# A nanobody against a PRD domain-containing protein

The target was a PRD domain-containing protein from Lactobacillus gigeriorum.

Target sequence: MVLLLSKNAKDLLEKIHDSSLYLKVISFVQGLIDKNQLEPTEIQEKVLVNHLIEMVGRAKNGTALEEVDPVIFSNVSNSSLELADKVVKYIEKNIGKLSESEKYVLSIHFENMIIN

Starting nanobody, numbered sequentially along the chain: QVQLQESGGGLVQAGGSLRLSCAASGRTDYQFQMGWFRQAPGKEREFVAAIFDFSGRIKYVDSVKGRFTISRDNSKNTVYLEMNSLKPEDTAVYYCGAFVFSSDSSGSFKFRTYWGQGTQVTVSS

The predicted pose of the binder on its target:
Amino acid sequence: MVLLLSKNAKDLLEKIHDSSLYLKVISFVQGLIDKNQLEPTEIQEKVLVNHLIEMVGRAKNGTALEEVDPVIFSNVSNSSLELADKVVKYIEKNIGKLSESEKYVLSIHFENMIIN
Amino acid sequence: QVQLQESGGGLVQAGGSLRLSCAASGRTDYQFQMGWFRQAPGKEREFVAAIFDFSGRIKYVDSVKGRFTISRDNSKNTVYLEMNSLKPEDTAVYYCGAFVFSSDSSGSFKFRTYWGQGTQVTVSS
């Protein structure tokens, strides 16, 4: 299972003039998935890769993810939040700022994989 | 898009019971969860209970454990909240929420949150 092998990821990245930062983030996240022995389904991989590409785009452009009521994330495990926080910190260090909502929305992707 | 319709609220005496329903309609590509949230006057909205559609995992806020039961009827695309041993502090507007990832024509998936209009639950002493 490799996020970069997704047909959807290849199609989206082909449209991007300089995809190097996108590839770095996707590879970083693939490392987290492997290290934590997560086993995402094919649809979970597709949805995550789409989200990561948009997330990197927002960091590059300085645009903000729509505000989401934080109560929605009361169900998310601490481990899923920690994984999401690592990705946010990686993007902020290497690309640009992200709104607080980014950690919480991304954490849902990891939570889905854990409860498989 | 998803539309949510709550029903079943009302006025009850402490110790009484109510059953809330949330019927979902519309298109869902990849639904993460449905749940119940509540907002008392002057308070922020709080989580009450949720069910994960694909795993069936259920979570409750501690204050309702043992008193409230969330359940789902997939044939009707409906989620229920059975509320027993009601207390005045359960008085609130109860909202159904659905949280999904939906695709668009470009193949992108977007996180979407849908809320119902709310149903009033009032528990008198």
């Amino acid at each position: 299972m490799v996020l970069l092998l997704s047909k959807n990821a290849k199609d989206l990245l082909e449209k991007i003039h300089d995809s190097s930062l996108y590839l770095k983030v996707i590879s970083f996240v693939q490392g987290l998935i492997d290290k934590n022995q997560l086993e995402p389904t094919e649809i979970q991989e597709k949805v995550l890769v789409n989200h990561l590409i948009e997330m990197v785009g927002r960091a590059k452009n300085g645009t903000a993810l729509e505000e989401v009521d934080p109560v929605i994330f009361s169900n998310v495990s601490n481990s899923s939040l920690e994984l999401a926080d690592k990705v946010v910190k990686y993007i902020e260090k290497n690309i640009g700022k992200l709104s607080e909502s980014e950690k919480y929305v991304l954490s849902i992707h990891f939570e889905n994989m854990i409860i498989n | 898009q998803v539309q949510l319709q709550e029903s079943g609220g009302g006025l009850v005496q402490a110790g009484g019971s109510l059953r809330l329903s949330c019927a979902a309609s519309g298109r869902t590509d990849y639904q993460f969860q449905m749940g119940w949230f509540r907002q008392a006057p002057g308070k922020e909205r709080e989580f009450v209970a949720a069910i994960f559609d694909f795993s069936g995992r259920i979570k409750y806020v501690d204050s309702v454990k043992g008193r409230f039961t969330i359940s789902r009827d997939n044939s009707k695309n409906t989620v229920y909240l059975e509320m027993n041993s009601l207390k005045p502090e359960d008085t609130a507007v109860y909202y159904c929420g659905a949280f999904v990832f939906s695709s668009d024509s470009s193949g992108s998936f977007k996180f979407r949150t849908y809320w119902g209009q709310g149903t009033q639950v009032t528990v008198s002493s």

All structures and binding effects described here were inferred by computation, and none was observed in an experiment.

## The binder's loops and the target's helices

The binder bearing Y30F was predicted to stick to the target less well than the starting design. In the binder's CDR1, Y30 had rested against the target's I43. Phenylalanine kept that contact and also reached the target's Q44 and V47, so the contacts alone did not explain the decline. Tyrosine stayed.

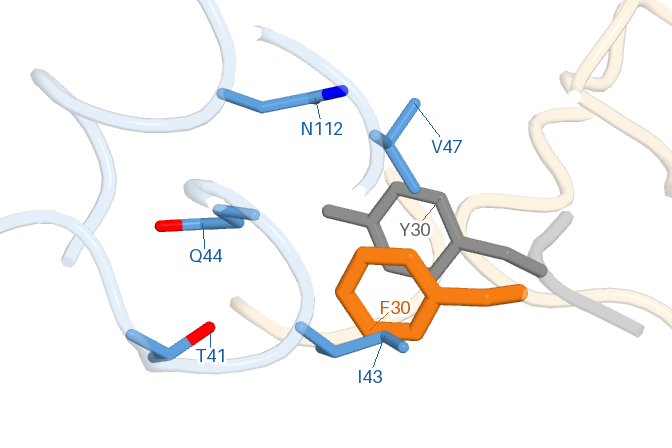
Y30F beside the target's I43, Q44 and V47, with the old side chain in gray, the new one in orange and target residues in blue. The close-ups each come from a single predicted structure, whose polar contacts are dashed; the text counts only contacts that most of the models share.

Given F54L+F111Y, the model expected improved binding. In CDR2, F54 had made no lasting contact, whereas L54 met the target's Q44. In CDR3, F111 had lain against the target's V105 and I108. Y111 kept V105, leaned on the target's H51 and formed hydrogen bonds with its H51 and H109. Tyrosine plausibly suited this spot because it offers a ring to the greasy valine and a hydroxyl to the histidines.

The whole binder also shifted. Its F52, S55 and R57 left the target's I115, while its F32 gained the target's H109, its R45 reached V71 and its Q33 bonded to the backbone of I72. Neither change could take the credit alone, and both were carried forward in the best design so far.

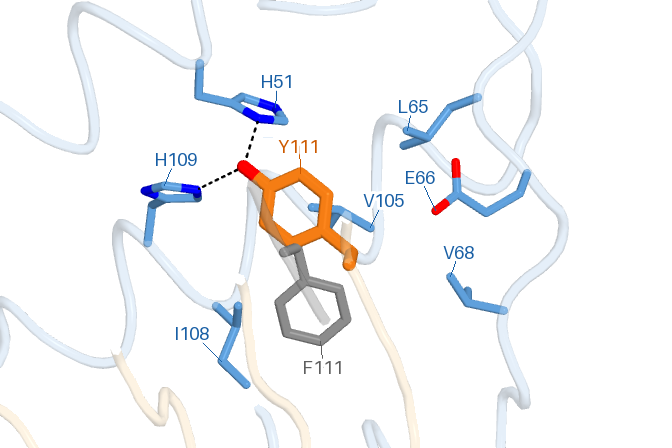
F111Y among the target's H51, V105, I108 and H109.

## The patch around the target's I72 and I108

F32Y+F99D was predicted to be highly unfavorable for binding. The binder's F32, in CDR1, had covered the target's V47, I108 and H109, with its backbone hydrogen-bonded to the target's N112. The binder's F99, in CDR3, had nestled among the target's I72, F73, V105 and I108. The variant could not be placed on the target with confidence, so its contacts were unknown. Burying a charged aspartate in such an oily patch would be costly, though this pair did not separate that effect from the new hydroxyl at 32.

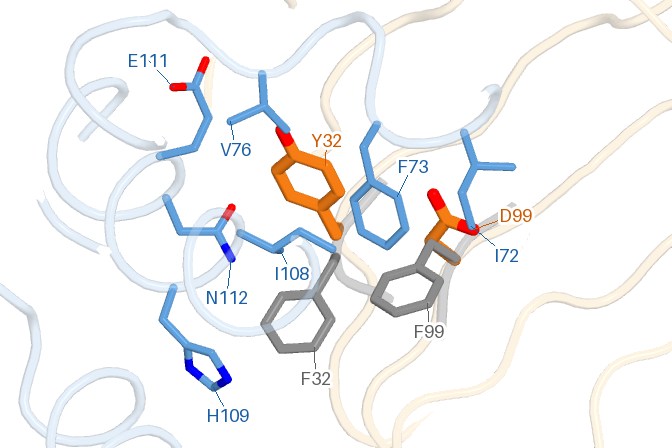
F32Y+F99D, with the target's I72, F73, I108, H109 and N112.

With K59V+F99A, the binder was predicted to hold the target less well than the best design so far. K59, in CDR2, had formed a salt bridge with the target's E111 and a hydrogen bond to the backbone of its N75. Valine could make neither and only grazed N75. Alanine at 99 merely brushed the target's I72 and I108, and the binder's Y111 lost its bonds to both histidines, touching the target's F73 instead. Either the missing charge or the missing ring could have been responsible.

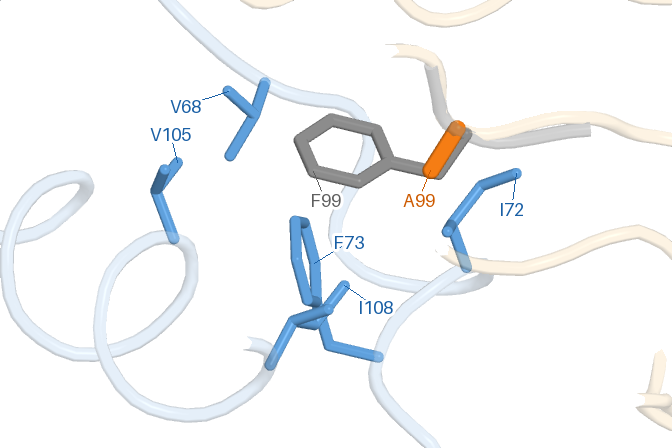
F99A beside the target's I72, F73, V105 and I108.

For G97D, the model expected sharply diminished binding. Glycine at the base of CDR3 had only skimmed the target's I72, and aspartate did no more. Elsewhere, the binder's Q33 lost its hydrogen bonds to the target's I72 backbone and N75, and the binder's R45 came away from the target's V71. A charged side chain may have been hard to accommodate where there had been none, disturbing how this face of the nanobody sat.

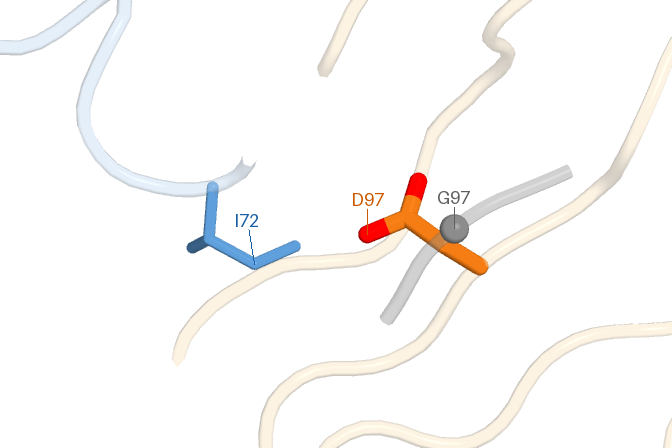
G97D near the target's I72.

## Around the target's N75 and N112

Q33L+F52Y was roughly neutral for predicted binding. Leucine in CDR1 replaced Q33's hydrogen bonds with a nonpolar contact to the target's I72, which the binder's F99 no longer touched. In CDR2, F52 had lain against the target's I108, E111 and N112; Y52 gave up I108 but touched and hydrogen-bonded to N75. The design could evidently do without Q33's bonds in this setting, suggesting that their loss was not the whole story with G97D. The pair was not kept.

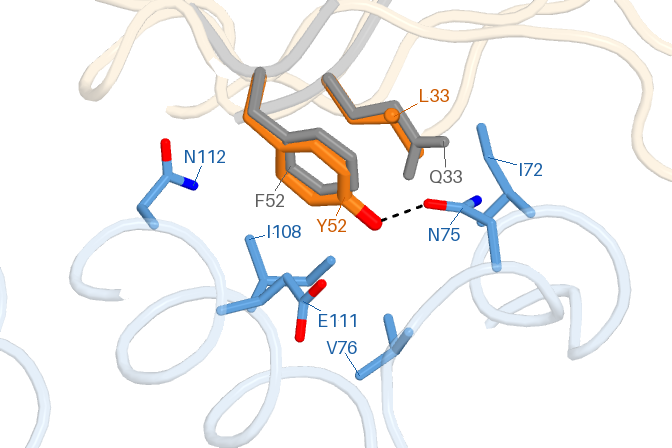
Q33L+F52Y with the target's I72, N75, I108, E111 and N112.

The binder bearing F52Y alone was predicted to stick about as well as the best design so far. This time the ring retained its contacts with the target's I108, E111 and N112, and the hydroxyl again reached N75. The extra bond brought no clear gain, perhaps because it only replaced bonds to water. Phenylalanine stayed.

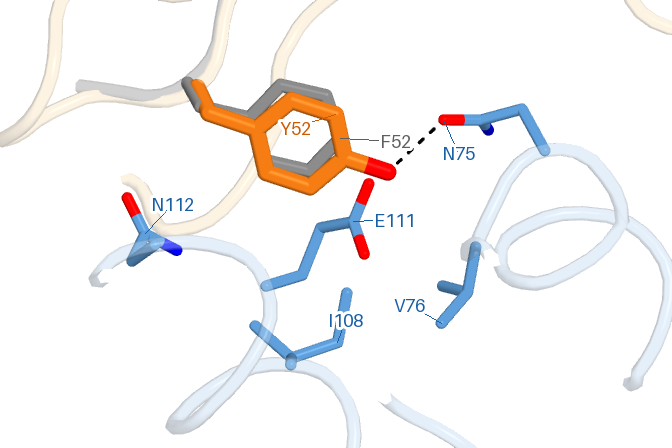
F52Y beside the target's N75, I108, E111 and N112.

Given F32Y on its own, the model expected diminished binding. Tyrosine still covered the target's V47, I108 and H109 and added a hydrogen bond to H109, but the backbone bond to the target's N112 disappeared. Making room for the hydroxyl may have nudged CDR1 out of position. The decline was milder than with F32Y+F99D, which suggested that aspartate at 99 had added to the damage there.

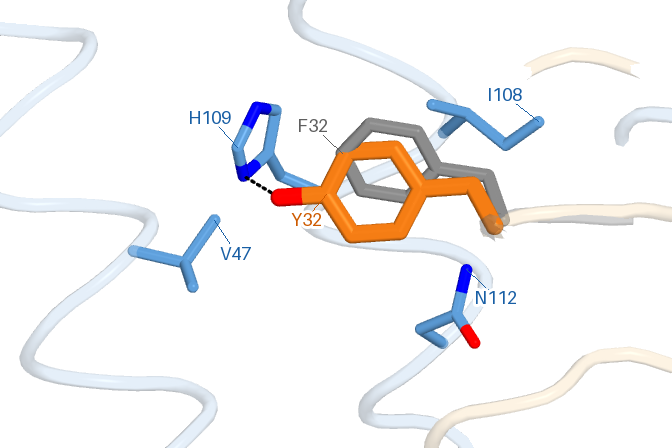
F32Y against the target's V47, I108, H109 and N112.

F32E+S108D was strongly unfavorable for predicted binding. Glutamate at 32 touched the target's I108 and hydrogen-bonded to its N112, but lost the ring's coverage of V47 and H109. In CDR3, the binder's S108 had just brushed the target's E54, and aspartate now put a second negative charge close to it. Lost hydrophobic contact and charge repulsion were both plausible causes, and a new bond from the binder's S55 to the target's N112 did not make up the difference.

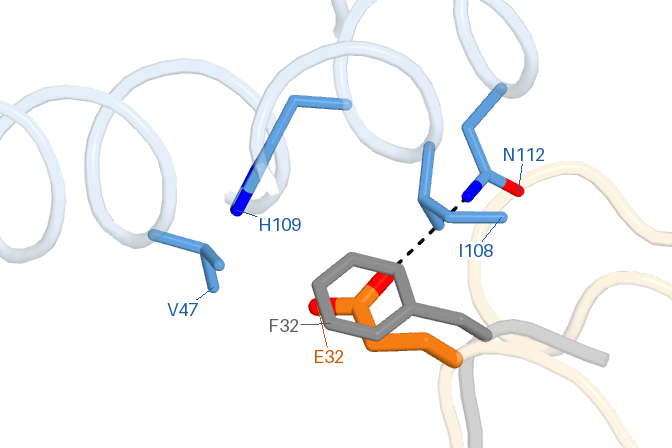
F32E with the target's V47, I108, H109 and N112.

## The target's V47, H51 and E54

The binder bearing F101Y was predicted to grip the target better than the best design so far. F101, in CDR3, had rested on the target's V47. Tyrosine preserved that contact and extended a hydrogen bond to the target's E54. A side chain with a nonpolar body and a polar tip seemed to suit this boundary between greasy and charged surface. The change was carried forward.

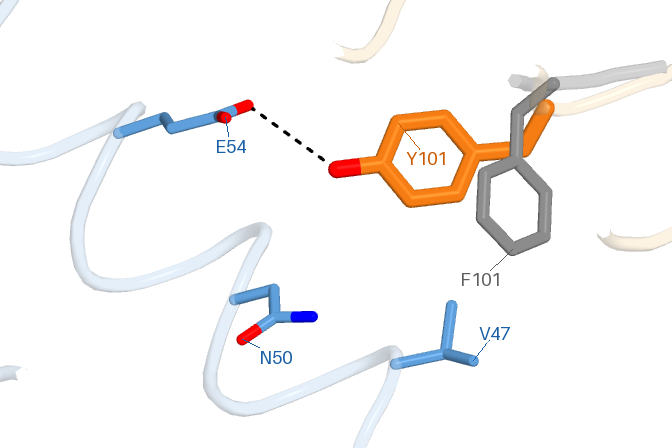
F101Y beside the target's V47, N50 and E54.

With Y30F+Y111R, the model expected greatly diminished binding. The binder's Y30 had been touching the target's I43 and V47, while its Y111 had been held by the target's H51, H109 and V105. No reliable bound arrangement emerged for the variant. Arginine can donate hydrogen bonds, but its charge and flexibility probably made it a poor substitute for the ring. Y30F had already been a setback in the starting design, so it may have contributed too.

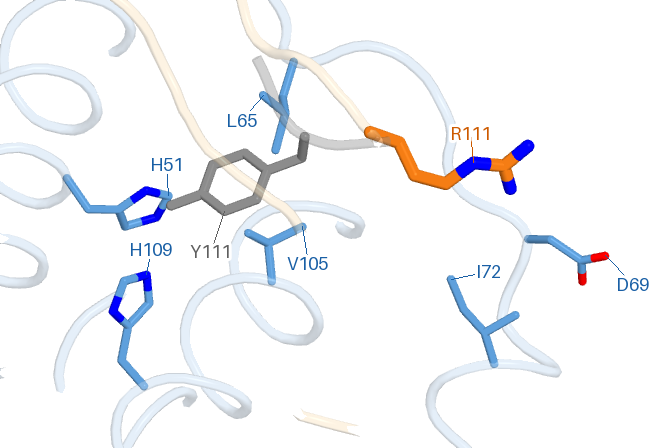
Y111R among the target's H51, V105 and H109.

## The binder's aromatic rings and CDR2

F32G+F99S was predicted to be very unfavorable for binding. Glycine kept the backbone bond to the target's N112 but had no side chain to cover V47, I108 and H109. Serine at 99 made only glancing contact with the target's I72 and F73. The binder's F52 also lost the target's I108, and its Y111 lost H51, although Y111 and T113 found other contacts, including the target's F73. Removing both rings probably left the hydrophobic center poorly filled, which the surviving backbone bond could not offset.

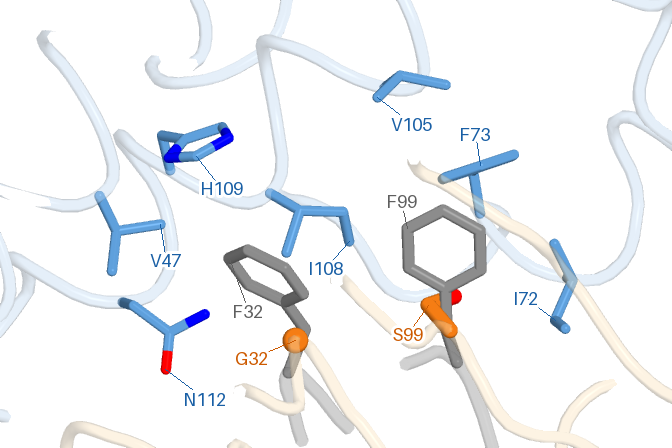
F32G+F99S with the target's V47, I72, F73, V105, I108 and H109.

The binder bearing F52S+D53F was predicted to stick far less well than the best design so far. F52 had spanned the target's N75, I108, E111 and N112, whereas serine only grazed the two asparagines. The binder's D53 had lightly touched N112, and phenylalanine there found no stable partner. The backbones of the binder's F32 and L54 also lost their bonds to the target's N112, and F32 slipped off its V47. Moving the ring one position along CDR2 apparently failed to replace its support for this region.

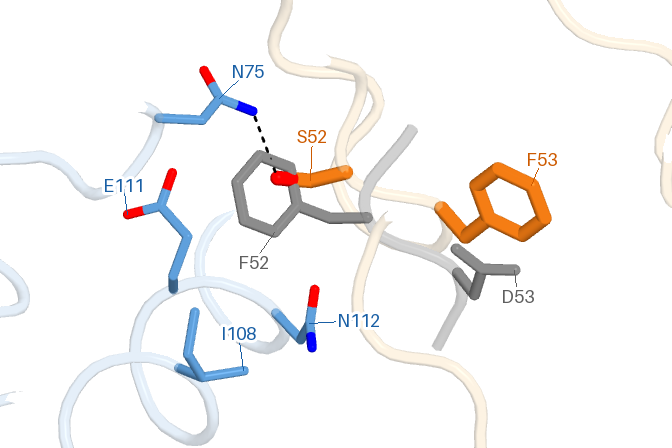
F52S+D53F near the target's N75, I108, E111 and N112.

Given K59P+Y101H, the model expected weaker binding. Proline, like valine before it, lost lysine's salt bridge to the target's E111 and its bond to the N75 backbone. Histidine at 101 made no consistent contact, giving up both the target's V47 and E54. Each change removed interactions, so their shares of the decline could not be separated.

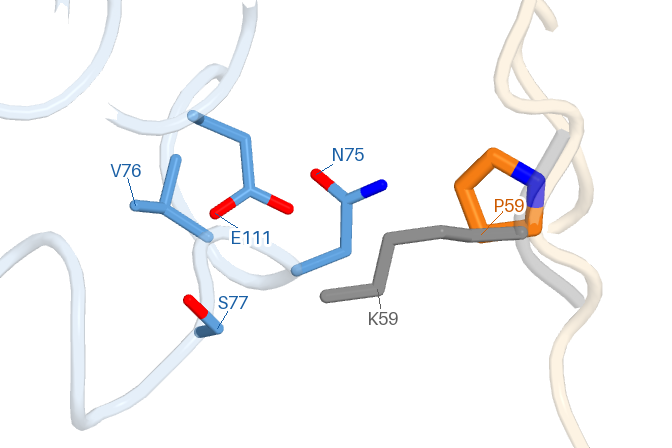
K59P beside the target's N75, V76, S77 and E111.

## CDR3 and the target's histidines

Y101R+R112Y was favorable for predicted binding. Arginine at 101 kept the contact with the target's V47 but lost tyrosine's hydrogen bond to E54. Also in CDR3, the binder's R112 had formed a salt bridge with the target's E66, while Y112 had no steady partner. The contacts did not explain the gain. A positive charge in the general vicinity of the target's E54 might have helped, but no salt bridge appeared there, and neither change was tried alone. Both were carried forward.

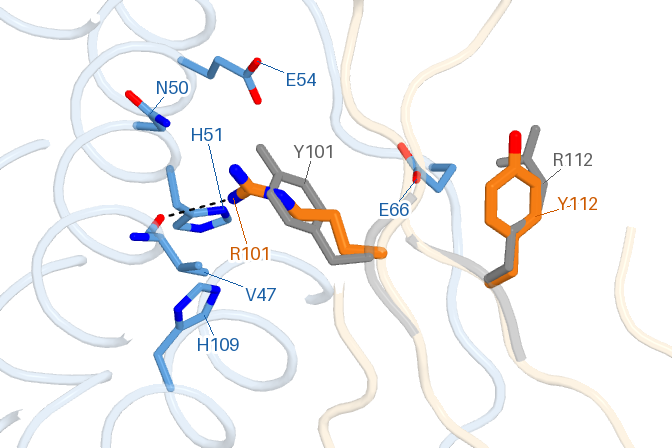
Y101R+R112Y with the target's V47, N50, E54 and E66.

With F99Y+Y111I, the binder was predicted to hold the target much less well than the best design so far. Tyrosine at 99 retained the target's F73, V105 and I108 but lost I72. Isoleucine at 111 kept only the target's V105, abandoning both histidines. The binder's F32 lost its backbone bond to the target's N112, though its S55 gained bonds there and its L54 reached the target's V47. The pair may have put polarity in the wrong place, adding a hydroxyl to an oily patch while removing one that had partners.

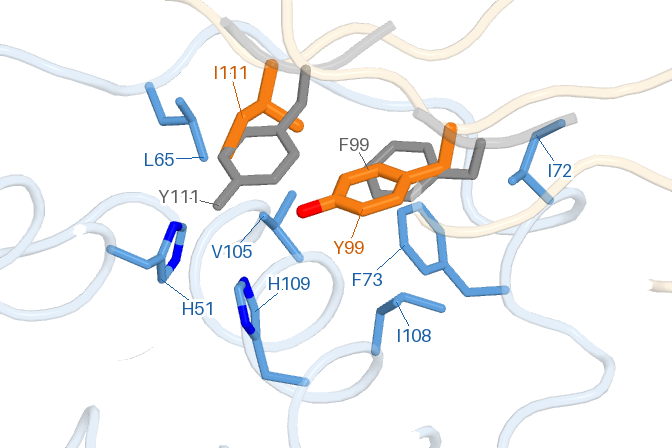
F99Y+Y111I among the target's H51, I72, F73, V105, I108 and H109.

For R101V+Y111L, the model expected severely diminished binding. Valine at 101 still touched the target's V47, but leucine at 111 traded the target's H51, H109 and V105 for I108. The binder's F99 lost the target's V105, its F52 lost I108 and its F32 lost the bond to N112, while its F109 gained V47. As with isoleucine, a purely aliphatic side chain seemed unable to do tyrosine's job at 111, although the accompanying change again prevented a firm attribution.

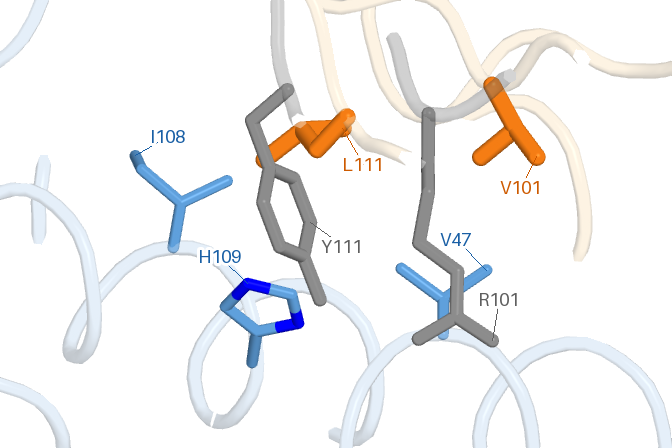
R101V+Y111L near the target's V47, I108 and H109, with the old binder laid onto the new pose.

## What this target wants from a binder

The best design overall carried F54L+F101R+F111Y+R112Y relative to the start. Its predicted binding was far better than that of the starting nanobody, and its interface was modelled with confidence.

Final sequence: QVQLQESGGGLVQAGGSLRLSCAASGRTDYQFQMGWFRQAPGKEREFVAAIFDLSGRIKYVDSVKGRFTISRDNSKNTVYLEMNSLKPEDTAVYYCGAFVRSSDSSGSFKYYTYWGQGTQVTVSS

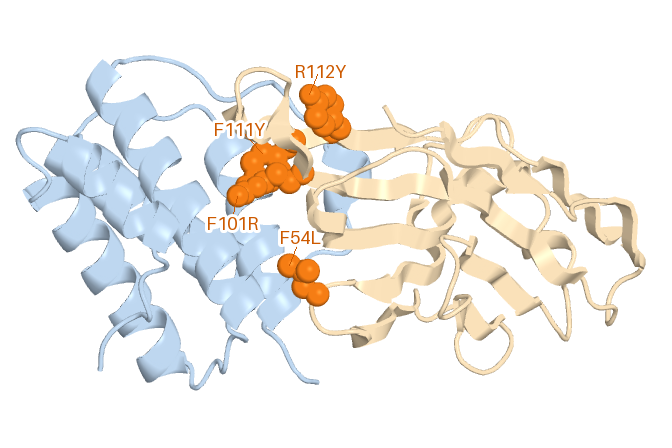
The whole final complex, with the target in pale blue, the binder in pale orange and the side chains that differ from the start as orange spheres.

The predictions favored a hydrophobic center built on phenylalanines: the binder's F99 against the target's I72, F73, V105 and I108, and its F32 across the target's V47, I108 and H109. Every variant altering either did worse, though only position 32 was changed alone. Beside them, the binder's position 52 accepted either phenylalanine or tyrosine, and its framework residues F37, R45 and W115 gathered around the target's V71 and I72.

Around that center, the predictions favored well-placed polar groups. The binder's Y111 paired with the target's H51 and H109, and its K59 with the target's E111 and N75 backbone; variants replacing either fared worse, always alongside another change. The binder's position 101 did best with tyrosine or arginine, both able to touch the target's V47 while carrying a polar tip. Tyrosine was preferred to phenylalanine at 30. The binder's L54 and Y112 arrived in successful pairs, leaving their own value unresolved.

The predictions argued against shrinking the central rings, putting aspartate in place of the binder's G97, and adding negative charge against the hydrophobic patch or near the target's E54. An extra hydroxyl was no general remedy: on the binder, it helped at 101, made little difference at 52 and hurt at 32, although it formed a hydrogen bond each time.